Client: My target is the UPF0102 protein KDJ68_07730 from Hyphomicrobiales: MTRAGDMRDESRQAAEGRGRTAEWKALALLVSKGYRPLARRWRCAAGELDLVVCRSRTLAFVEVKARADPDAAQAAITPRQQRRMATAAQVWLARNPAFAGYNMRFDAVFVVPRRLPRHLPDAFRP

My starting design is a 70-residue minibinder: EEEEEEETEEELMKEFAEFIAKNGPSFLKILEEQMKEAKKSGDKEEYKILRNFYKLVKKFMEIYKKRKAQ

Predicted complex (target, then binder):
């Protein structure tokens, strides 16, 4: 159930800025770990992928959890979101066949203010 | 129809580099603190990742500084 978002109209740009900053921080960590960025905020009819990166023969589809407390057990990418991410990943692969032989992985990165991001490889398996 | 244009890898890297360079000083401060903690705790893998991050930030800050000086 979506809350009444009267205050959210004027904060939409601020929320967009925070999400974009979180994505850049997540990407900085991943690049520092040797990942190559392939896409950001990639969308299709089936869903949305926050980041797509690769390293060696691993292709990782990454959910960025901005302002999430990693210890508060927002474990989770819900089963519905997992299905949407998995479907979007297949569409991405269909459009990027050079990566067809890569090992797919679904990751999360948790970003909180004033701390470096935490990367959770293999956060779920579809 | 609302057609969304995909960001190319080149465009993504350009925006990424600009973000890192622009926020460079705050990144270096946090990274220096975290590198000290990783060294003190003996976490060699964390230290290596932090050092690579530090080098990345310094590199993009130098590129940005050179472009600004022109």
């Amino acid at each position: 159930m979506t809350r009444a978002g009267d205050m959210r109209d004027e904060s939409r740009q601020a929320a967009e800025g925070r999400g974009r900053t979180a994505e850049w921080k997540a990407l900085a960590l991943l690049v520092s770990k040797g990942y190559r960025p392939l896409a950001r905020r990639w969308r299709c009819a089936a869903g949305e992928l926050d980041l797509v990166v690769c390293r060696s023969r691993t292709l990782a589809f990454v959910e960025v959890k901005a302002r999430a407390d990693p210890d508060a057990a927002q474990a989770a990418i819900t089963p519905r979101q997992q299905r949407r991410m998995a479907t979007a990943a297949q569409v991405w692969l269909a459009r990027n066949p050079a990566f067809a032989g890569y090992n797919m992985r679904f990751d999360a990165v948790f970003v909180v203010p004033r701390r470096l991001p935490r990367h959770l490889p293999d956060a779920f398996r579809p | 129809e609302e057609e969304e244009e995909e960001e190319t890898e080149e465009e993504l890297m350009k925006e990424f580099a600009e973000f890192i360079a622009k926020n460079g000083p705050s990144f270096l401060k946090i990274l220096e603190e975290q590198m000290k903690e990783a060294k003190k705790s003996g976490d060699k893998e964390e230290y290596k990742i932090l050092r690579n991050f530090y080098k990345l930030v310094k590199k993009f800050m130098e590129i940005y500084k050179k472009r600004k000086a022109q």

Where does it sit?

Consultant: Its two helices lie against the target helix carrying W24, A28, V31 and S32. Binder L12, E15, F16 and F19 surround target W24, while binder F53 and L56 cover the stretch from A28 to S32. Binder glutamates pair with target R36, R40 and R95, and the end of the first binder helix meets L116 in a target loop. All structures and changes in binding here are computed, not measured.

Client: Does the E15R, F19W variant bind less well than the starting design?

Consultant: No, it is predicted to bind about as well. E15R replaces a salt bridge to target R40 with a nearby like charge. The larger W19 keeps target T21 and W24 and also reaches K25. The effects may cancel, or both may be small. The starting design remains the parent sequence, the one each variant is made from.

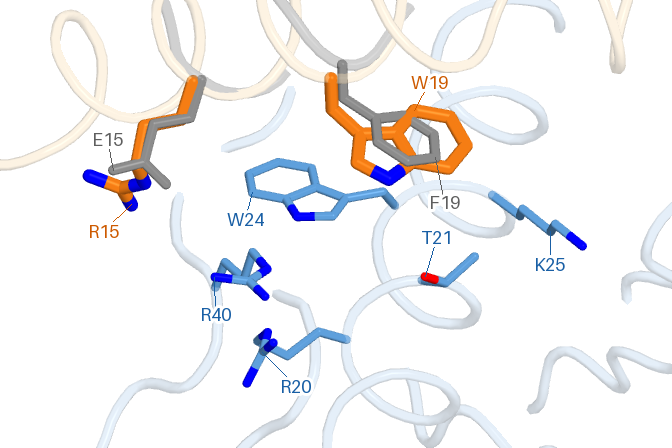
F19W and E15R beside target T21, W24, K25 and R40, with old side chains gray, new ones orange and target residues blue. Only one of the repeated predictions is pictured each time, with dashes for its possible hydrogen bonds; some don't hold up in repeat predictions, and the text doesn't count them.

Client: For E15D, in which direction does binding move, if any?

Consultant: No real shift is predicted. The shorter aspartate still rests on target W24 but loses the salt bridge to R40, suggesting that this pairing is dispensable. The parent keeps E15.

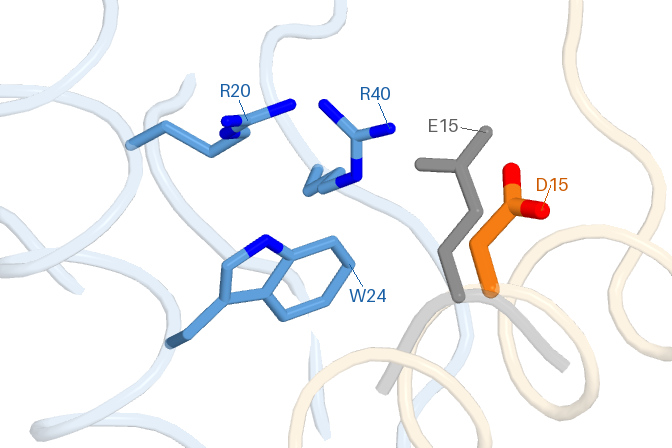
E15D beside target R20, W24 and R40.

Client: Does binding get worse or better with L12F and L56Y?

Consultant: Worse, by prediction. Binder L12 fits among target W24, P37, A39 and R40, and binder L56 touches target V31. Aromatic rings may crowd these spots, but the variant has no reliable placement, and neither change can be singled out.

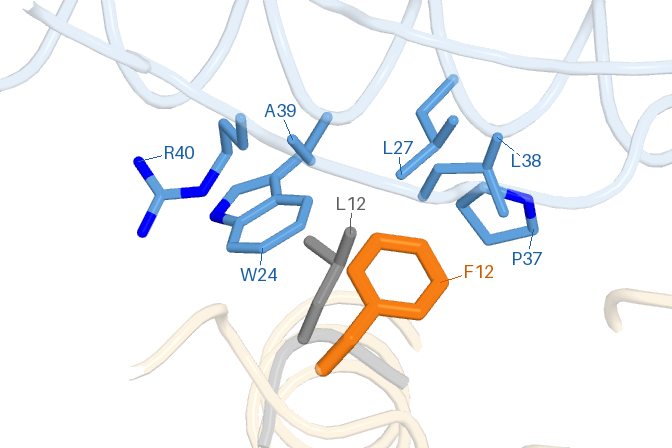
L12F overlaid on the parent's pose, near target W24, P37, A39 and R40.

Client: Does L12M with Q34D improve binding, or is it a liability?

Consultant: Neither; it's predicted to be neutral. Flexible M12 keeps target W24, P37 and A39, trading R40 for L38. The shorter D34 only grazes target L116, where Q34 made fuller contact. Neither change is kept.

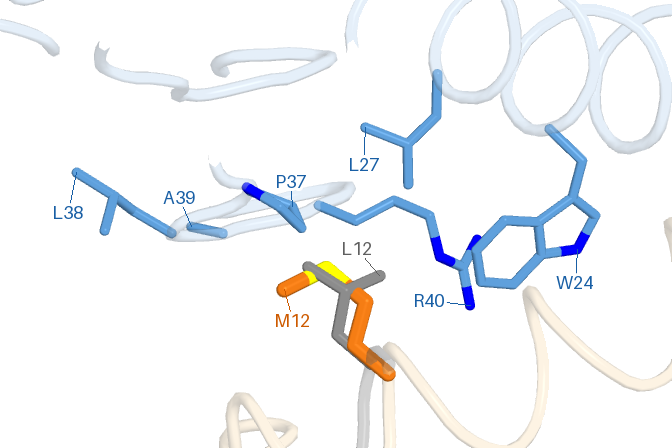
L12M among target W24, P37, L38, A39 and R40.

Client: Is E9P with L12I a gain-of-affinity combination?

Consultant: Yes, predicted affinity improves greatly. Binder position 9 gives up a salt bridge to target R36 and lies against L38 instead. Proline may suit this spot near the start of the helix, offering rigidity and a nonpolar surface. Binder I12 touches the same residues as leucine did, with different branching. The credit can't be divided, and both changes enter the parent sequence.

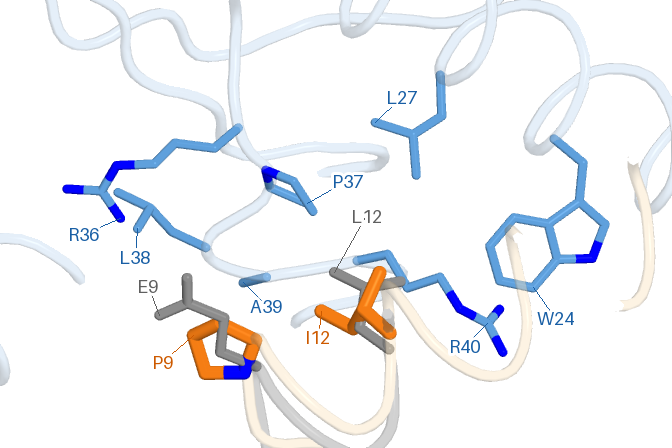
L12I and E9P near target W24, R36, P37, L38 and R40.

Client: True or false: P9M with I20E strengthens binding.

Consultant: False; predicted binding gets far weaker, with no dependable bound arrangement. P9M removes the ring lying against target L38, and I20E puts a charge where isoleucine just brushed target A28. Either lost rigidity or an acid near nonpolar surface could be responsible.

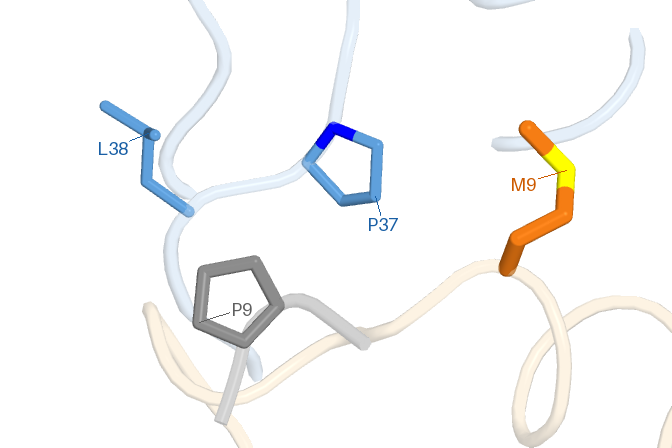
P9M overlaid on the parent's pose, beside target P37 and L38.

Client: Does the L31P, L56N variant bind less well than the parent sequence?

Consultant: Yes, it is expected to bind less well. Binder positions 30, 31 and 34 all lose target L116, plausibly because a proline this far into the helix distorts it. Binder N56 hydrogen-bonds to the backbone of target S32 but gives up leucine's nonpolar contact with V31. A new hydrogen bond need not mean a better design.

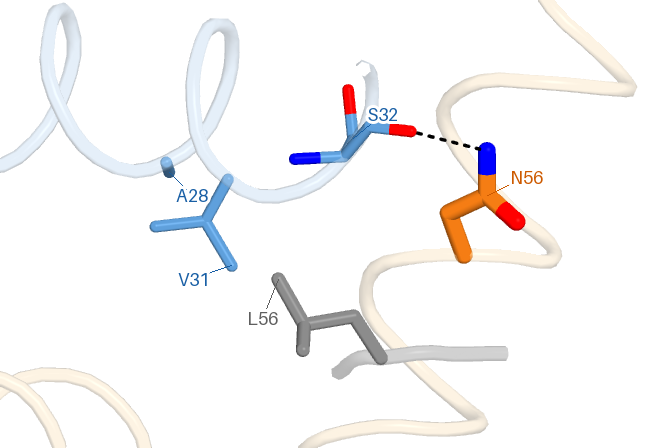
L56N beside target A28, V31 and S32.

Client: For F60Y, what is the direction of any change in binding?

Consultant: Upward: predicted binding improves, and Y60 joins the parent sequence. Neither ring touches the target consistently. Binder N52 gains a hydrogen bond to the backbone of target S32, so the effect may be indirect, but the contacts at position 60 don't explain it.

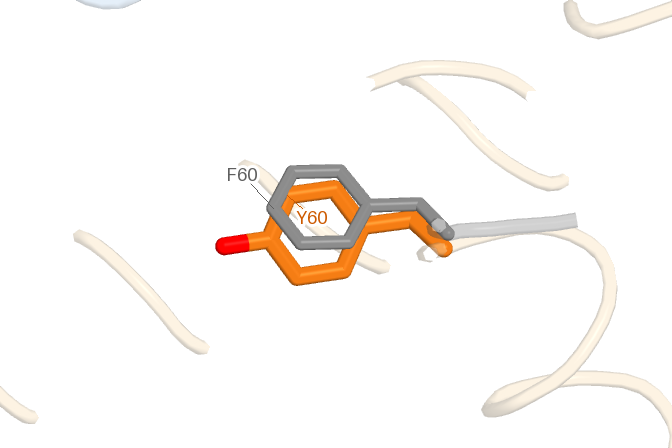
F60Y, with no target residue near enough to be drawn.

Client: Is binding worse or better with I12F and F16E?

Consultant: Far worse, the prediction says, and the variant cannot be placed with confidence. Binder F16 covers a nonpolar patch of target W24, L27, A28 and V31, where burying glutamate should be costly. Phenylalanine may also be too bulky for the niche that binder I12 fills between target W24 and P37.

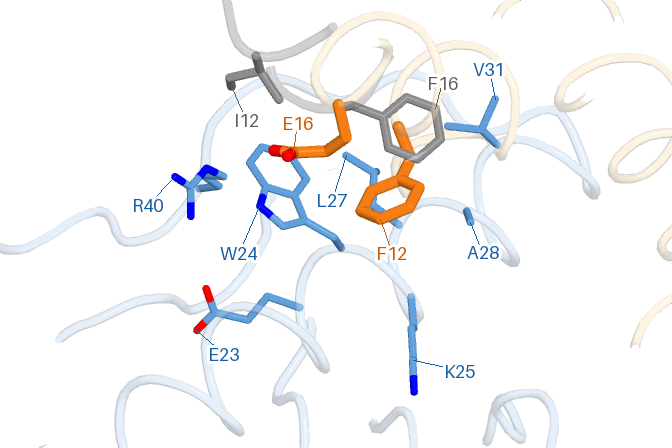
I12F and F16E overlaid on the parent's pose, near target W24, L27, A28, V31 and R40.

Client: Do M13Q, F53H and L56K together improve binding, or are they a liability?

Consultant: They're a large predicted liability, leaving no trustworthy complex. In the parent, M13 touches target P37, F53 covers target A28, L29, S32 and L116, and L56 meets target V31. Making them all polar or charged probably strips away too much hydrophobic contact.

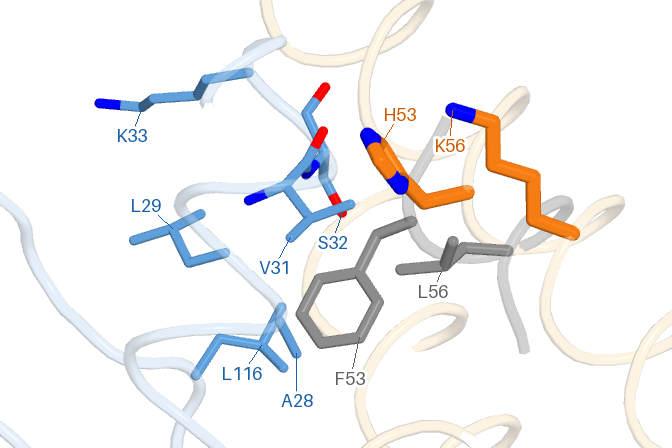
F53H and L56K overlaid on the parent's pose, near target A28, L29, V31, S32 and L116.

Client: Is F19L a gain-of-affinity change?

Consultant: No, it sharply reduces predicted affinity. Binder F19 spans target T21, W24 and K25, whereas leucine reaches only W24. Binder N52 also loses its hydrogen bond to target S32. Since leucine is hydrophobic too, the site seems to need the reach and flat face of a ring.

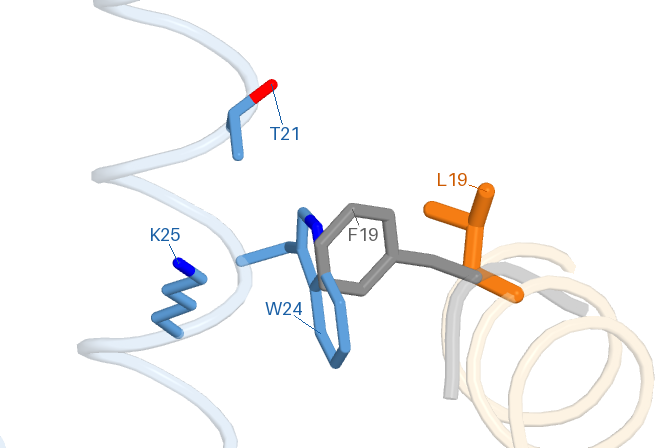
F19L beside target T21, W24 and K25.

Client: True or false: combining F53V, R67L and K68A strengthens binding.

Consultant: False; modelled binding is essentially unchanged. The smaller V53 keeps target L29 and L116 but lets go of A28 and S32, while binder I30 and Q34 shift from target L116 to R114. Binder positions 67 and 68 make no lasting contact before or after. The parent sequence stands.

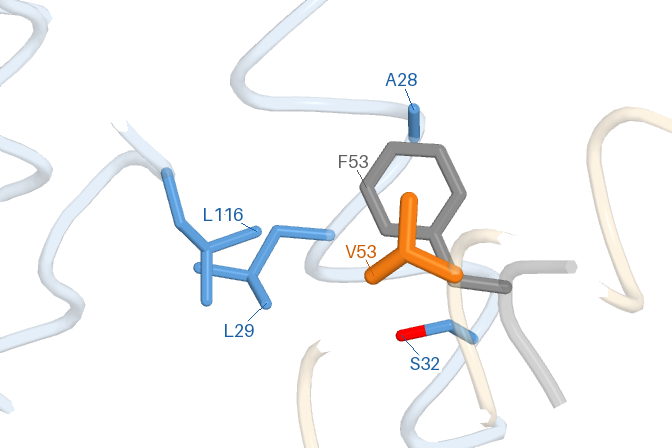
F53V beside target A28, L29, S32 and L116.

Client: Does the L50A, F53V variant bind less well than the parent sequence?

Consultant: No, it is predicted to bind better, and both changes are kept. V53 again holds target L29 and L116. Binder A50 sits against target L116, which the longer leucine only skimmed, and binder I30 and Q34 reach target R114 and R115. Smaller side chains may let that loop settle closer. The previous variant points toward L50A as the helpful change, though it may depend on V53.

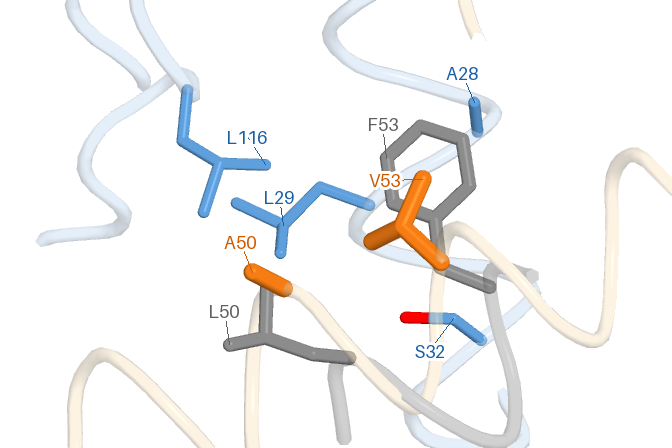
F53V and L50A near target A28, L29, S32 and L116.

Client: With E5G, I20M and L56V, which way does binding go, if it moves?

Consultant: Upward: computed binding improves, and all three join the parent sequence. Binder M20 reaches target W24, where isoleucine only brushed A28. V56 keeps target V31 and S32, leaving A28 to binder V53. Binder position 5 has no steady contact either way. Elsewhere, binder Q34 hydrogen-bonds to the backbone of target R114 and binder E46 pairs with target R118, although binder F16 loses target V31. No single change can claim the gain.

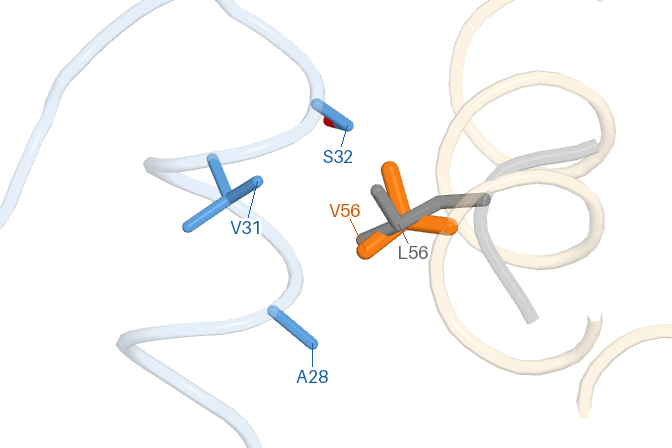
L56V beside target A28, V31 and S32.

Client: Does F16Y make binding worse or better?

Consultant: Much worse, by prediction. Tyrosine keeps target W24 and A28 but loses L27. Binder P9 also leaves target L38, and the hydrogen bond to target R114 disappears. The only addition is a hydroxyl, so this patch probably has little tolerance for extra size or polarity.

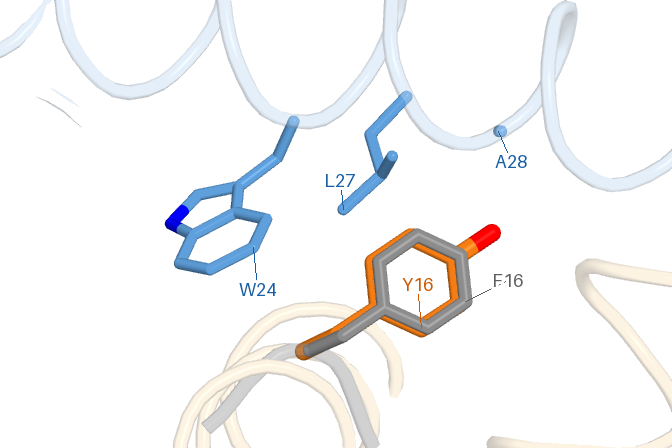
F16Y beside target W24, L27 and A28.

Client: Does E6D improve binding, or is it a liability?

Consultant: Neither; it's modelled as neutral and isn't kept. Binder E6 hydrogen-bonds to target W42 and forms a salt bridge with R95, and the shorter aspartate holds neither. These loop contacts apparently add little, perhaps because water competes for them.

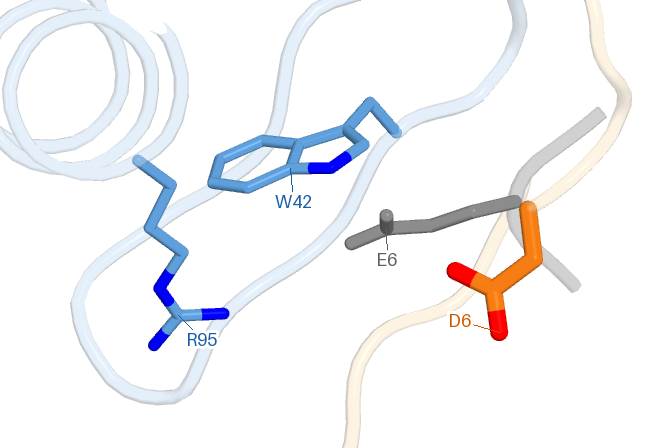
E6D near target W42 and R95.

Client: Is E7Q a gain-of-affinity change?

Consultant: No, expected affinity is about the same. Glutamine replaces the salt bridge to target R40 with a hydrogen bond, and binder E6 loses its pairing with target R95. The charge seems optional, and the parent keeps E7.

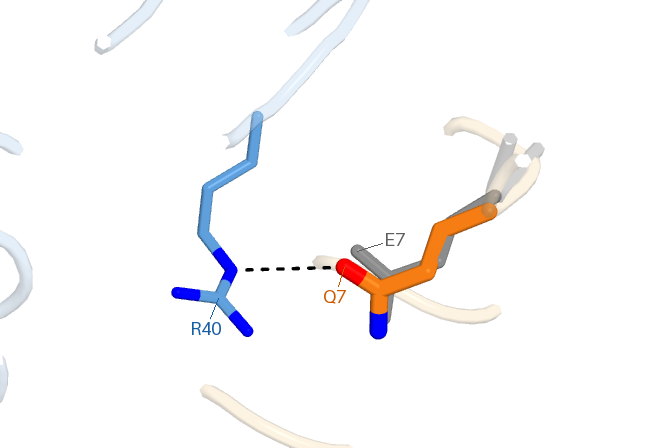
E7Q beside target R40.

Client: True or false: F16W with V53W strengthens binding.

Consultant: False; predicted binding gets far weaker. Binder W16 keeps target W24, L27 and A28 and adds a hydrogen bond to the W24 backbone. W53 loses target L29 but reaches K25, L116 and P117. Binder E6 loses its polar links, though that was tolerated with E6D. The contacts don't readily explain the drop; the bulky rings may strain the fit.

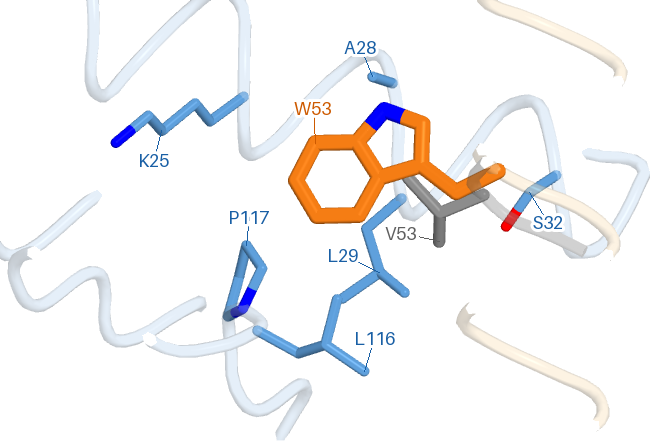
V53W among target K25, A28, L29, L116 and P117.

Client: Which design comes out best overall?

Consultant: The one carrying E5G, E9P, L12I, I20M, L50A, F53V, L56V and F60Y. It has a confidently modelled interface and is predicted to bind far better than the start. Its sequence is: EEEEGEETPEEIMKEFAEFMAKNGPSFLKILEEQMKEAKKSGDKEEYKIARNVYKVVKKYMEIYKKRKAQ

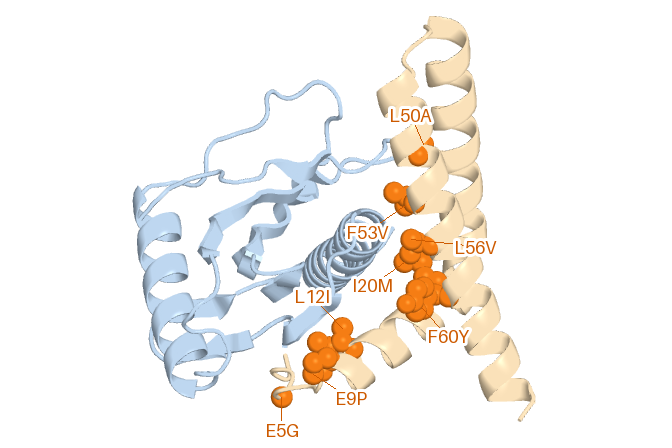
The whole final complex, with the target pale blue, the binder pale orange and side chains that differ from the start as orange spheres.

Client: What does this target want from a binder?

Consultant: The predictions favor a closely fitted hydrophobic face around target W24. The clearest preferences are phenylalanine at binder position 16 and an aromatic ring at 19. With less certainty, since the changes came in groups, they favor proline at 9, an aliphatic residue such as isoleucine at 12, and methionine at 20.

On the second binder helix, they favor small nonpolar residues: alanine at 50 against target L116, and valines at 53 and 56 along target A28 to S32. Tyrosine at 60 helps without steady contact.

Binder acids at 6, 7 and 15 complement the target's arginines, but their individual salt bridges look dispensable. The predictions argue against tyrosine at 16 and leucine at 19. Judging from combined changes, they also discourage polar or charged groups on the hydrophobic face, proline at 31, and oversized rings at 12, 16, 53 or 56.